# What a Bacterial C39-like Peptidase Domain Asks of a Nanobody

The target is a peptidase C39-like domain-containing protein from bacteria, and the binder is a nanobody. Both the structures and the binding outcomes below were calculated, never measured, so whether any of these designs really binds is unknown. Residues are numbered straight along each chain, not by an antibody scheme.

Target sequence: MAEDFRHVGWNYVKDNILADNVVIIWGNYHQNPQALIWQTSEGANVLGFIGEHTYIVLGWEGDPNHPDQVILLDPMRGRLKMSYADFMRNWSFLDYSGVVVK

Starting design: EVQLVESGGGLVQAGGSLRLSCAASGRDISLDTMGWFRQAPGKERTFVARIRMIAGITYYADSVKGRFTISRDNAKNTVYLQMNSLKPEDTAIYYCAARLILSPGRRYDYWGQGTQVTVSS

Modelled complex:
């Protein structure tokens, strides 16, 4: 069962992970209305449109209520970590949105 | 071929301890949720404990909280169940299972063959 959400906070993500649900979040990277080109960390060009970066939240390091790091899975790049501040900023671009898979 | 192999079962007196191991092969389970289930004779299989392997987040059935501890070793592709203060009602076949991160319906996709735990009074 997949349920959309938006306009939530970290506690929503944390509580769902503690309930053993899958949390998928997205941020949107939109540099201009046409979104022509952006590059991966490997230098590959992506011929663009309005796009979003999708991450599965795997867990965290540190205080569950305000982690030091958020552990993510990028389907294209594998496992990565962001600081809590970077995660919250990246997630804010699409109004703290995502999908919970129960 | 994915295989989950349980070991460590046996006969123990009430109040005793056992440690079960589940070694996985054919798949890196570090992104999975790994679980222990048990089935007593003539009864349905029931949940015991599970762990999200990457973050180490654990979940327990009420009947085992405080007595059983699930743990993992991602480097060895293995999950463990430490069972303390064992009671005769803990007697069952214990199964290890793997649930993939996006498994539909929260199903466990792979199951071991089970290991017998018998707790004598």
């Amino acid at each position: 069962m997949a349920e959309d959400f938006r306009h939530v906070g970290w506690n929503y993500v944390k509580d769902n992970i503690l309930a053993d649900n899958v949390v998928i979040i997205w941020g949107n990277y939109h540099q201009n209305p046409q979104a022509l080109i952006w590059q991966t960390s490997e230098g590959a060009n992506v011929l663009g449109f309005i796009g979003e970066h999708t991450y599965i939240v795997l867990g965290w390091e540190g205080d569950p209520n305000h982690p030091d790091q958020v552990i993510l899975l990028d389907p294209m790049r594998g496992r990565l970590k962001m600081s809590y501040a970077d995660f919250m900023r990246n997630w804010s671009f699409l109004d703290y949105s995502g999908v919970v898979v129960k | 071929e994915v295989q989950l192999v349980e070991s460590g079962g046996g006969l123990v007196q009430a109040g005793g301890s056992l440690r079960l191991s589940c070694a996985a092969s054919g798949r890196d389970i570090s992104l999975d949720t790994m679980g222990w289930f048990r089935q007593a004779p003539g009864k349905e299989r029931t949940f015991v404990a599970r762990i999200r392997m990457i973050a180490g987040i654990t979940y327990y059935a009420d009947s085992v909280k405080g007595r059983f501890t699930i743990s993992r070793d991602n480097a060895k592709n293995t999950v463990y169940l430490q069972m303390n203060s064992l009671k005769p009602e803990d007697t069952a076949i214990y199964y290890c299972a793997a649930r993939l991160i996006l498994s539909p319906g929260r199903r466990y996709d792979y199951w071991g063959q089970g290991t017998q735990v018998t707790v004598s009074s």

## How the starting design sat

The starting nanobody used CDR2 and CDR3 to cover a patch with two characters. One was acidic: the target's D20, in a loop, was modelled in salt bridges with four binder arginines, R50 and R52 from CDR2 and R99 and R106 from CDR3. The other was largely apolar. There the binder's I54 packed on the target's L58 and R79, I57 on W60, I101 on I56, and L102 on V22. The binder's Y59 sat between the two, with its side chain hydrogen-bonded to the backbone of I17 and resting on L18 and D20.

## CDR2 and CDR3 around D20 and V22

The first mutant carried one replacement in CDR3, L102I. My comment on it: it seemed to hurt predicted binding, and by a large margin. L102 had packed on the target's V22, and I102 could not be placed with any confidence. Leucine and isoleucine are equally greasy and equal in size, so the likely issue was side-chain shape. The starting sequence remained the working design.

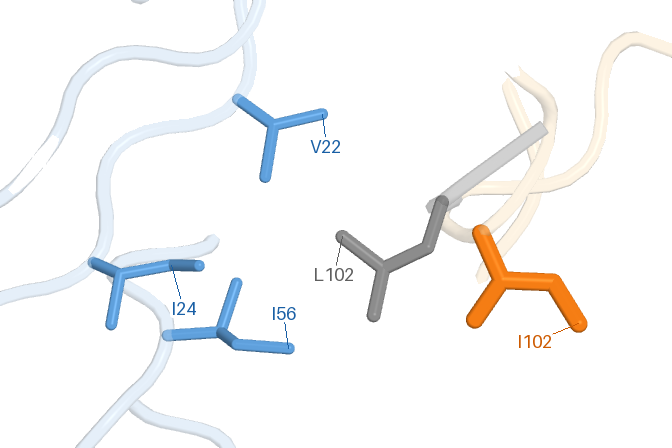
Close-up of L102I, with the old side chain in gray, the new one in orange and the target's V22, I24 and I56 in blue. Each close-up shows one of several predicted models, with close polar atoms joined by dashes; the text counts only contacts that most of the models share.

The next mutant paired two CDR2 replacements, R52H and Y59R. Seemingly, its predicted affinity was far lower than that of the working design. R52 had packed on the target's I17 and paired with D20, while Y59 had held the backbone of I17 and touched L18 and D20. Neither new side chain settled into a reliable position. Histidine is a smaller and weaker base than arginine, which may have cost some of the attraction to D20, but the two changes can't be separated here. The working design was unchanged.

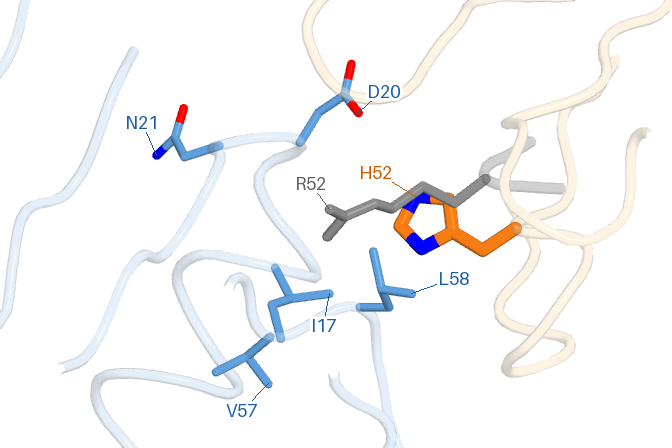
Close-up of R52H, with the target's I17, D20, N21, V57 and L58 drawn.

R106G came next, a single replacement in CDR3. The way I see it, this was a heavy loss for binding, as far as the model can tell. R106 had made a salt bridge with the target's D20, hydrogen-bonded to that residue's backbone and packed on K102. Glycine has no side chain to do any of this, which probably explains the drop. R106 stayed in the working design.

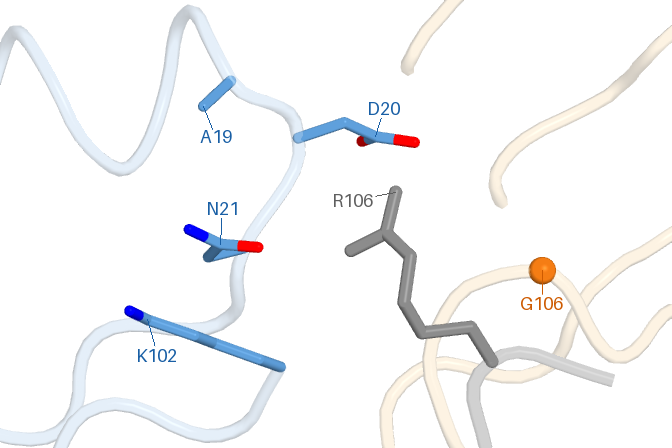
Close-up of R106G, the variant laid onto the earlier design's pose, with the target's A19, D20, N21 and K102 drawn.

Another mutant combined Y59R in CDR2 with R106H in CDR3. With both in the sequence, affinity was predicted to be lower, a plain drop rather than a large one. The old tyrosine contacts with I17, L18 and D20 and the old arginine contacts with D20 and K102 had no dependable successors. Histidine is often uncharged near neutral pH, so a weaker pull on D20 is a fair guess, though R59 may share the blame. The working design kept Y59 and R106.

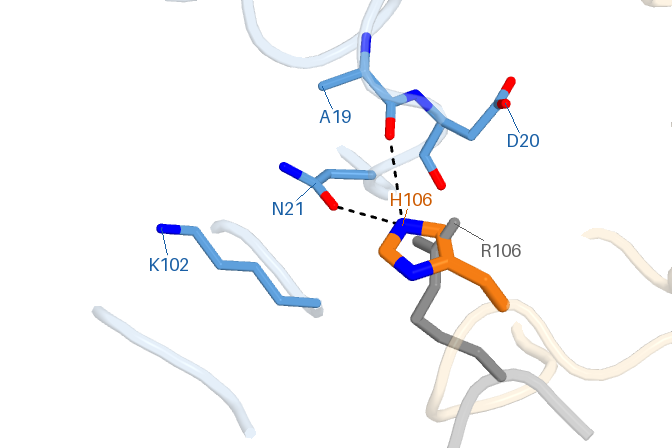
Close-up of R106H, with the target's A19, D20, N21 and K102 drawn.

R52T tested CDR2 position 52 by itself. My comment: it seemed to hurt predicted binding, again plainly rather than drastically. The arginine's packing on the target's I17 and its salt bridge with D20 were replaced by a threonine whose placement was uncertain. Threonine is short and uncharged, so it could not form that salt bridge, and this is the probable cause. The working design still carried R52.

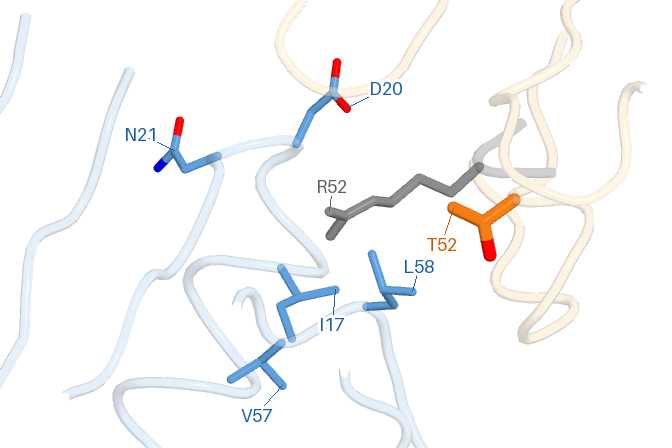
Close-up of R52T, with the target's I17, D20, N21, V57 and L58 drawn.

The following mutant held three replacements: T33K in CDR1, R52F in CDR2 and R106E in CDR3. Seemingly, its predicted affinity was far lower than the working design's. T33 had made no steady contact with the target, but R52 and R106 had both paired with D20. None of the three new side chains had a trustworthy pose. Phenylalanine removes one positive charge and glutamate puts a negative one near an aspartate, so repulsion is a reasonable suspicion, with no way to divide the loss. Nothing was carried over.

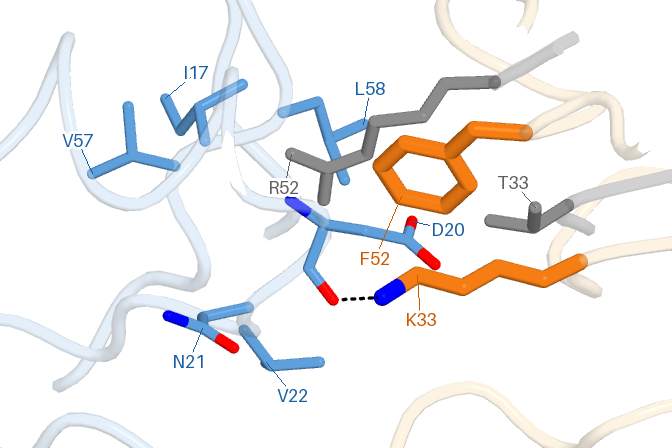
Close-up of R52F and T33K, with the target's I17, D20, N21, V22, V57 and L58 drawn.

## CDR3 against D20 and the apolar strands

R106K was a single replacement at the CDR3 position facing D20. The way I see it, this was a gain for binding in the predictions, and a clear one. K106 still hydrogen-bonded to the backbone of the target's D20 and packed on that residue, but the salt bridge and the packing on K102 were gone. Elsewhere, the binder's Y59 lost its contacts with I17, L18 and D20. Lysine does keep the positive charge, yet the contact list shrank, so the contacts don't explain the improvement. K106 entered the working design.

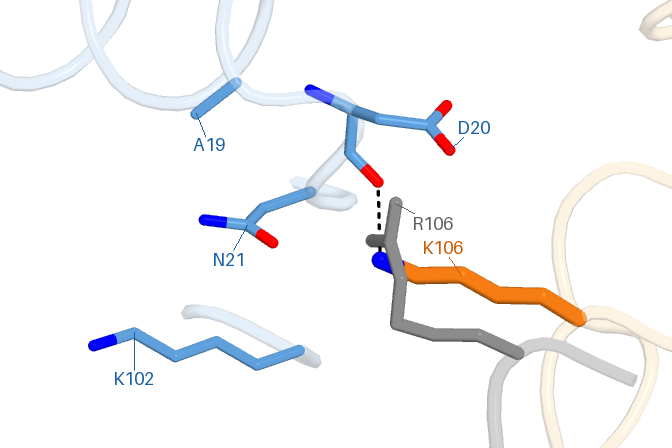
Close-up of R106K, with the target's A19, D20, N21 and K102 drawn.

R99H, alone, was then tried in that new background. Once it was in the sequence, affinity was predicted to be much lower. R99 had made a salt bridge with the target's D20, and H99 had no convincing pose to take its place. The weaker positive character of histidine may be the reason. The working design held on to R99.

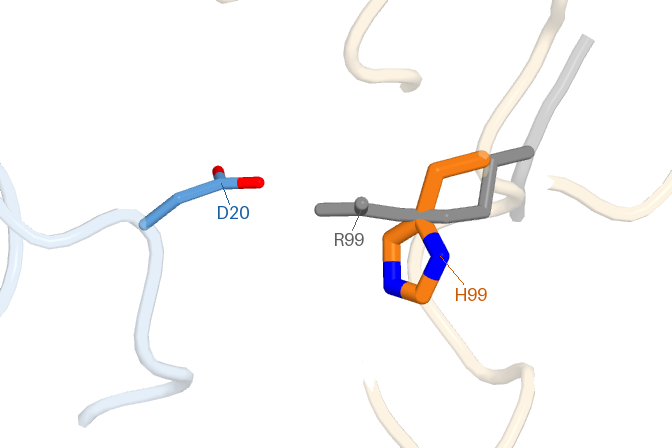
Close-up of R99H, with the target's D20 drawn.

Next came a mutant with S30R in CDR1 and I101V and K106H in CDR3. My comment: together they seemed to hurt predicted binding badly. S30 had hydrogen-bonded to the target's R79, I101 had only grazed V22, I56 and L58, and K106 had sat on D20 while bonding to its backbone. All three replacements were modelled without a firm position. An arginine facing R79 sets like charge against like, which may have contributed, but the trio can't be untangled. The working design did not change.

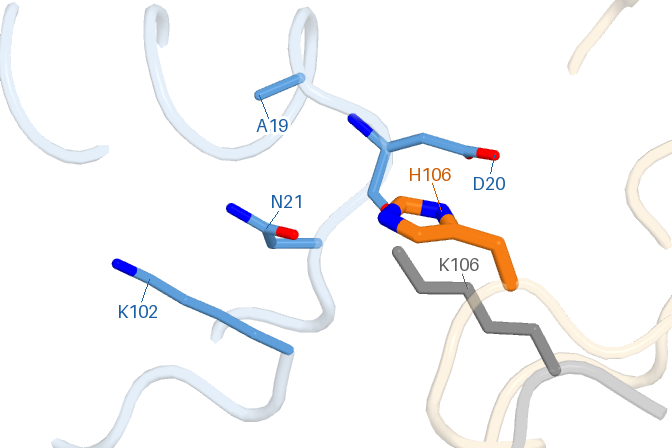
Close-up of K106H, with the target's A19, D20, N21 and K102 drawn.

Two tyrosines arrived together in the next mutant, as R50Y in CDR2 and L102Y in CDR3. Seemingly, predicted affinity was far lower than in the working design. R50 had packed on and paired with the target's D20, and L102 had packed on V22; neither tyrosine found a settled place. Tyrosine carries no charge to offer D20 and is bulkier than leucine, so either site could have been the trouble. R50 and L102 were retained.

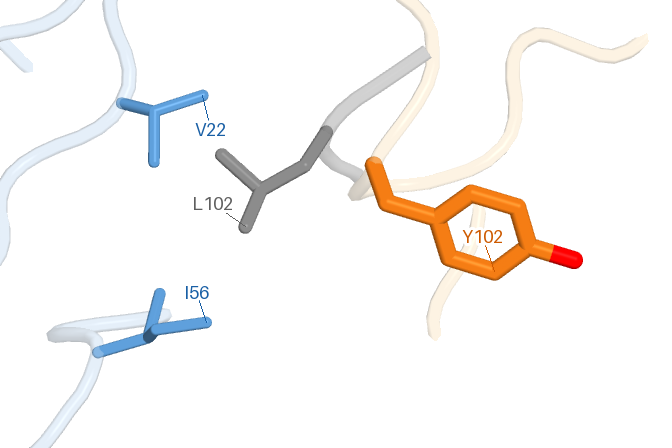
Close-up of L102Y, with the target's V22 and I56 drawn.

R99L and I101L, both in CDR3, formed the next mutant. The way I see it, this was a large loss for binding, in prediction at least. R99 had been salt-bridged to the target's D20, while I101 had made only slight contact with V22, I56 and L58. The poses of both leucines were unreliable. Leucine at 99 gives up a charge facing an acid, the likelier of the two costs, though that remains an inference. The working design stayed put.

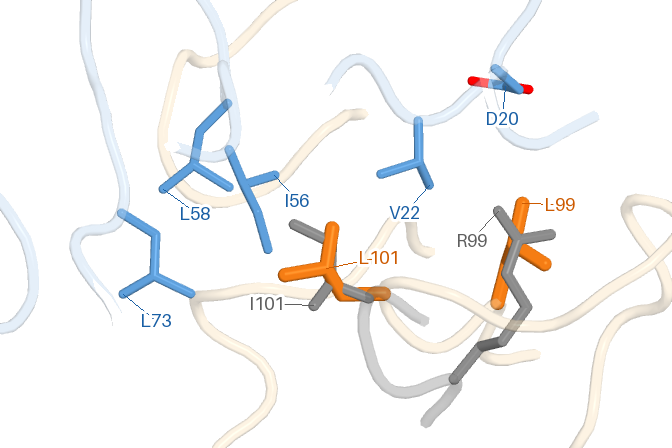
Close-up of I101L and R99L, with the target's D20, V22, I56, L58 and L73 drawn.

## CDR1 beside CDR2 and CDR3

This mutant brought together D32Y in CDR1 with R99H and R107K in CDR3. Once all three were in the sequence, affinity was predicted to be clearly higher. H99 now hydrogen-bonded to the target's D20, where R99 had made a salt bridge. Positions 32 and 107 had no steady target contact before or after. T33 gained a hydrogen bond to D20 and packing on it, and R50 bonded to the backbone of L18. In exchange, R50 lost its salt bridge with D20, L102 its packing on V22, and K106 its bond to the backbone of D20. R99H had failed alone in this same background, so D32Y and R107K, one or both, presumably changed its fate; the contacts don't show how. All three became part of the working design.

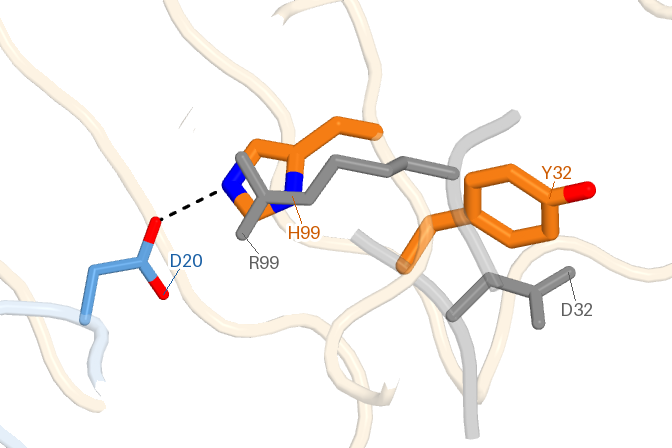
Close-up of R99H and D32Y, with the target's D20 drawn.

G56S in CDR2 and G105K in CDR3 were tested as a pair. My comment: they seemed not to matter for predicted binding. G56 had no steady target contact and neither did S56; G105 had merely grazed the target's K102, and K105 touched nothing reliably. L102 lost its packing on L73 and P104 its packing on V22. Both glycines sat at the margin of the interface, which may be why so little changed. The working design kept them.

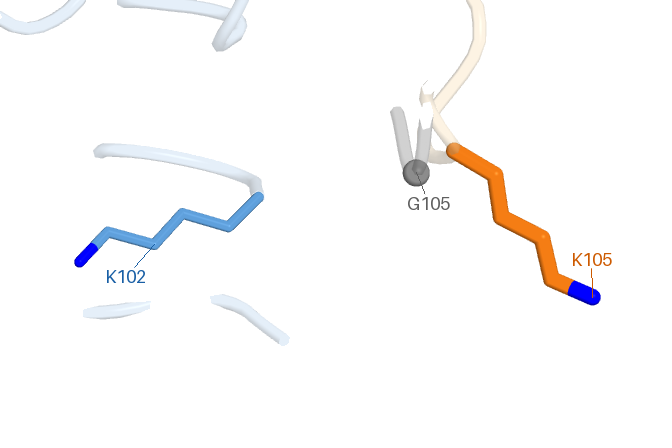
Close-up of G105K, with the target's K102 drawn.

The next mutant joined S30R in CDR1 to R50Y in CDR2. Seemingly, its predicted affinity was much lower than the working design's. S30 had hydrogen-bonded to the target's R79, and R50 had packed on D20 and bonded to the backbone of L18. Neither new residue could be positioned with confidence. One replacement put a positive charge near R79 and the other removed one near D20, both plausible harms that the pairing leaves unresolved. S30 and R50 remained.

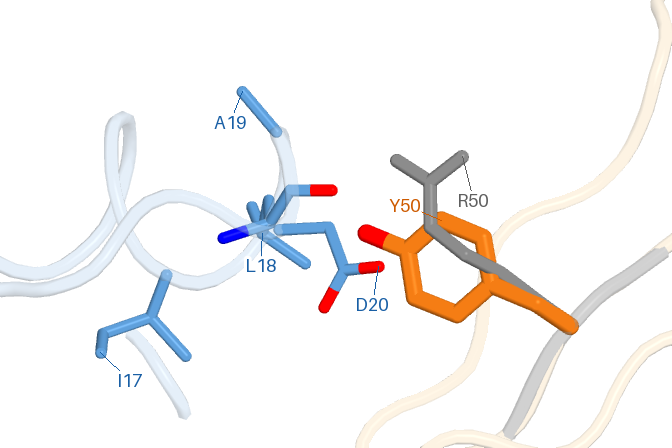
Close-up of R50Y, the variant laid onto the earlier design's pose, with the target's I17, L18, A19 and D20 drawn.

S30D and R50K altered the same two positions. The way I see it, the pair was a clear gain for binding in the predictions. D30 formed a salt bridge with the target's R79 in place of serine's hydrogen bond, and K50 formed one with D20. R52 also gained a hydrogen bond to the backbone of I17. T33 lost its contacts with D20, and I57 its packing on G59. Opposite charges now met at both sites, which probably helped, although the share of each is unknown. Both replacements joined the working design.

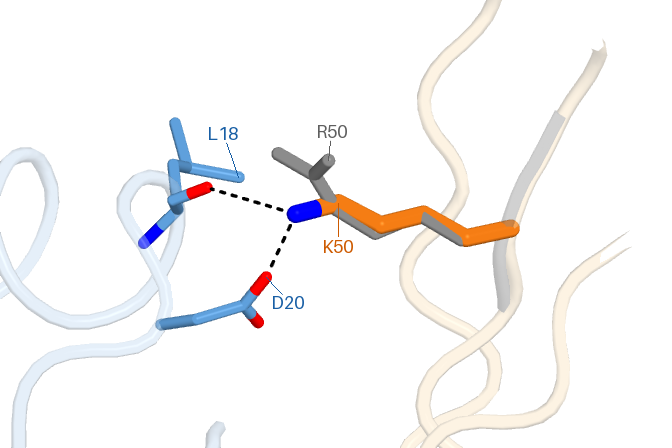
Close-up of R50K, the old binder laid onto the new pose, with the target's L18 and D20 drawn.

## The apolar side of CDR2

I57T was a lone replacement in CDR2. Once it was in the sequence, affinity was predicted to be far lower. T57 still packed on the target's W60, as I57 had, and H99 gained packing on D20, but R52 lost its salt bridge with D20. Threonine is smaller and more polar than isoleucine, so it probably suited the tryptophan less well. I57 stayed in the working design.

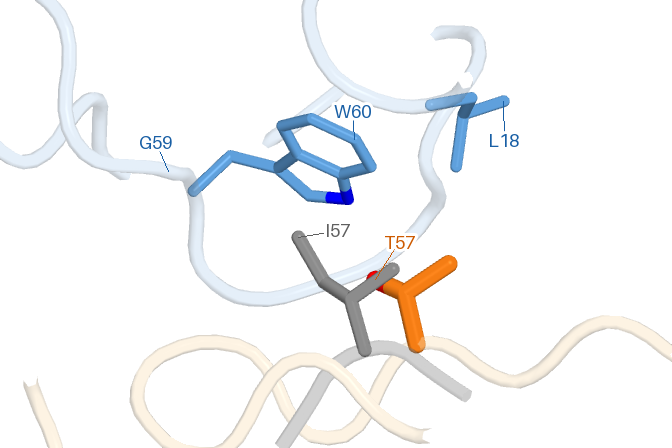
Close-up of I57T, with the target's L18, G59 and W60 drawn.

I54Y, also alone, changed a nearby CDR2 residue. My comment: it seemed to hurt predicted binding severely. I54 had packed on the target's L58, I71 and R79, and the tyrosine had no well-defined pose there. Its larger, more polar side chain was likely a poor match for a space that held isoleucine. The working design retained I54.

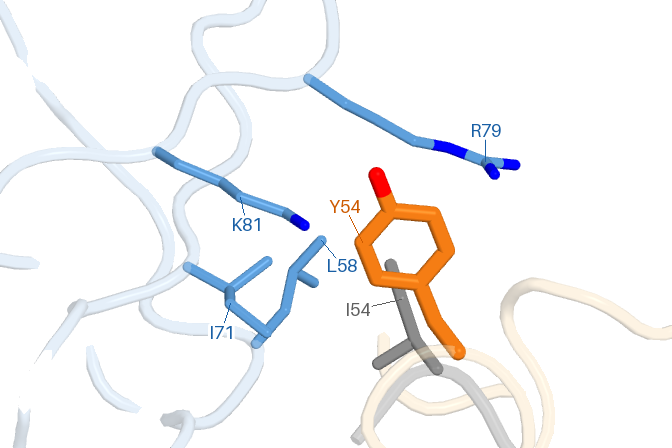
Close-up of I54Y, with the target's L58, I71, R79 and K81 drawn.

Another mutant combined A55L in CDR2 with P104Y in CDR3. Seemingly, its predicted affinity was far lower than the working design's. L55 packed on the target's G59 and W60, where A55 had made only marginal contact, but Y104 lost proline's packing on V22 and V101. R52 dropped its contacts with I17 and its bond to the backbone of L58, bonding instead to the backbone of N21. Y59 and K106 picked up contacts with D20. The added bulk may have disturbed R52, though either replacement could be responsible. Neither was kept.

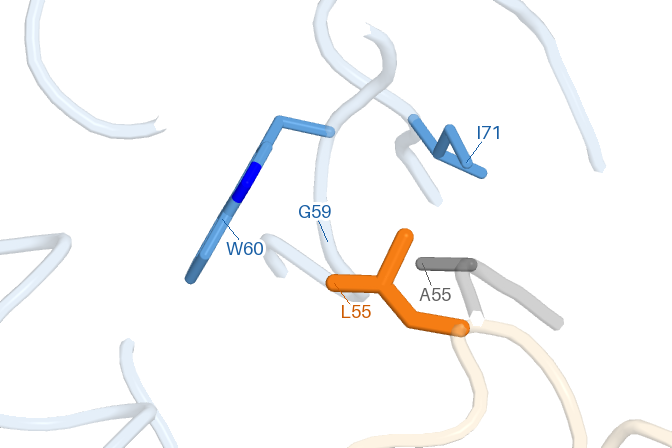
Close-up of A55L, with the target's G59, W60 and I71 drawn.

## The finished interface

The best design was therefore the working design that already held S30D and R50K, along with D32Y, R99H, R106K and R107K. Its predicted binding was far better than the starting design's, and its modelled interface was moderately confident.

Final design: EVQLVESGGGLVQAGGSLRLSCAASGRDIDLYTMGWFRQAPGKERTFVAKIRMIAGITYYADSVKGRFTISRDNAKNTVYLQMNSLKPEDTAIYYCAAHLILSPGKKYDYWGQGTQVTVSS

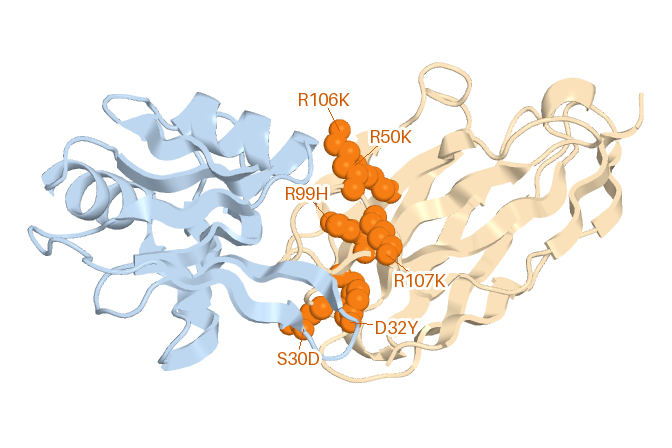
The whole final complex, with the target in pale blue, the binder in pale orange and the side chains that differ from the start as orange spheres.

## What this target wants from a binder

Around the target's D20, the predictions favor positive charge. Lysine did well at 106, where glycine alone was costly and mutants with histidine or glutamate also lost. At 50, lysine arrived in a winning pair, while tyrosine appeared in two losing ones. Arginine is the safe choice at 52: it reaches both D20 and I17, and threonine alone weakened predicted binding. Histidine at 99 looked good only alongside D32Y and R107K, so it should not be borrowed without them.

Around the target's R79, they favor an acid. D30 and D28 both pair with it in the final model. Arginine at 30 appeared only in losing mutants, always with other changes, so the case against it is sensible but unproven.

Over the apolar strands, they favor keeping compact, greasy side chains: I54 against L58 and I71, I57 against W60, and L102 against I56 and L73. Single replacements at all three were heavily penalized, even leucine to isoleucine. I101 and P104 also fit this surface, but their replacements were tested only in company, as were A55L and Y59R, so those verdicts stay open.

Positions 56 and 105 appear tolerant, at least when changed together. The main things to avoid are losing positive charge near D20, adding it near R79, and putting polar or bulkier groups where isoleucine already fits.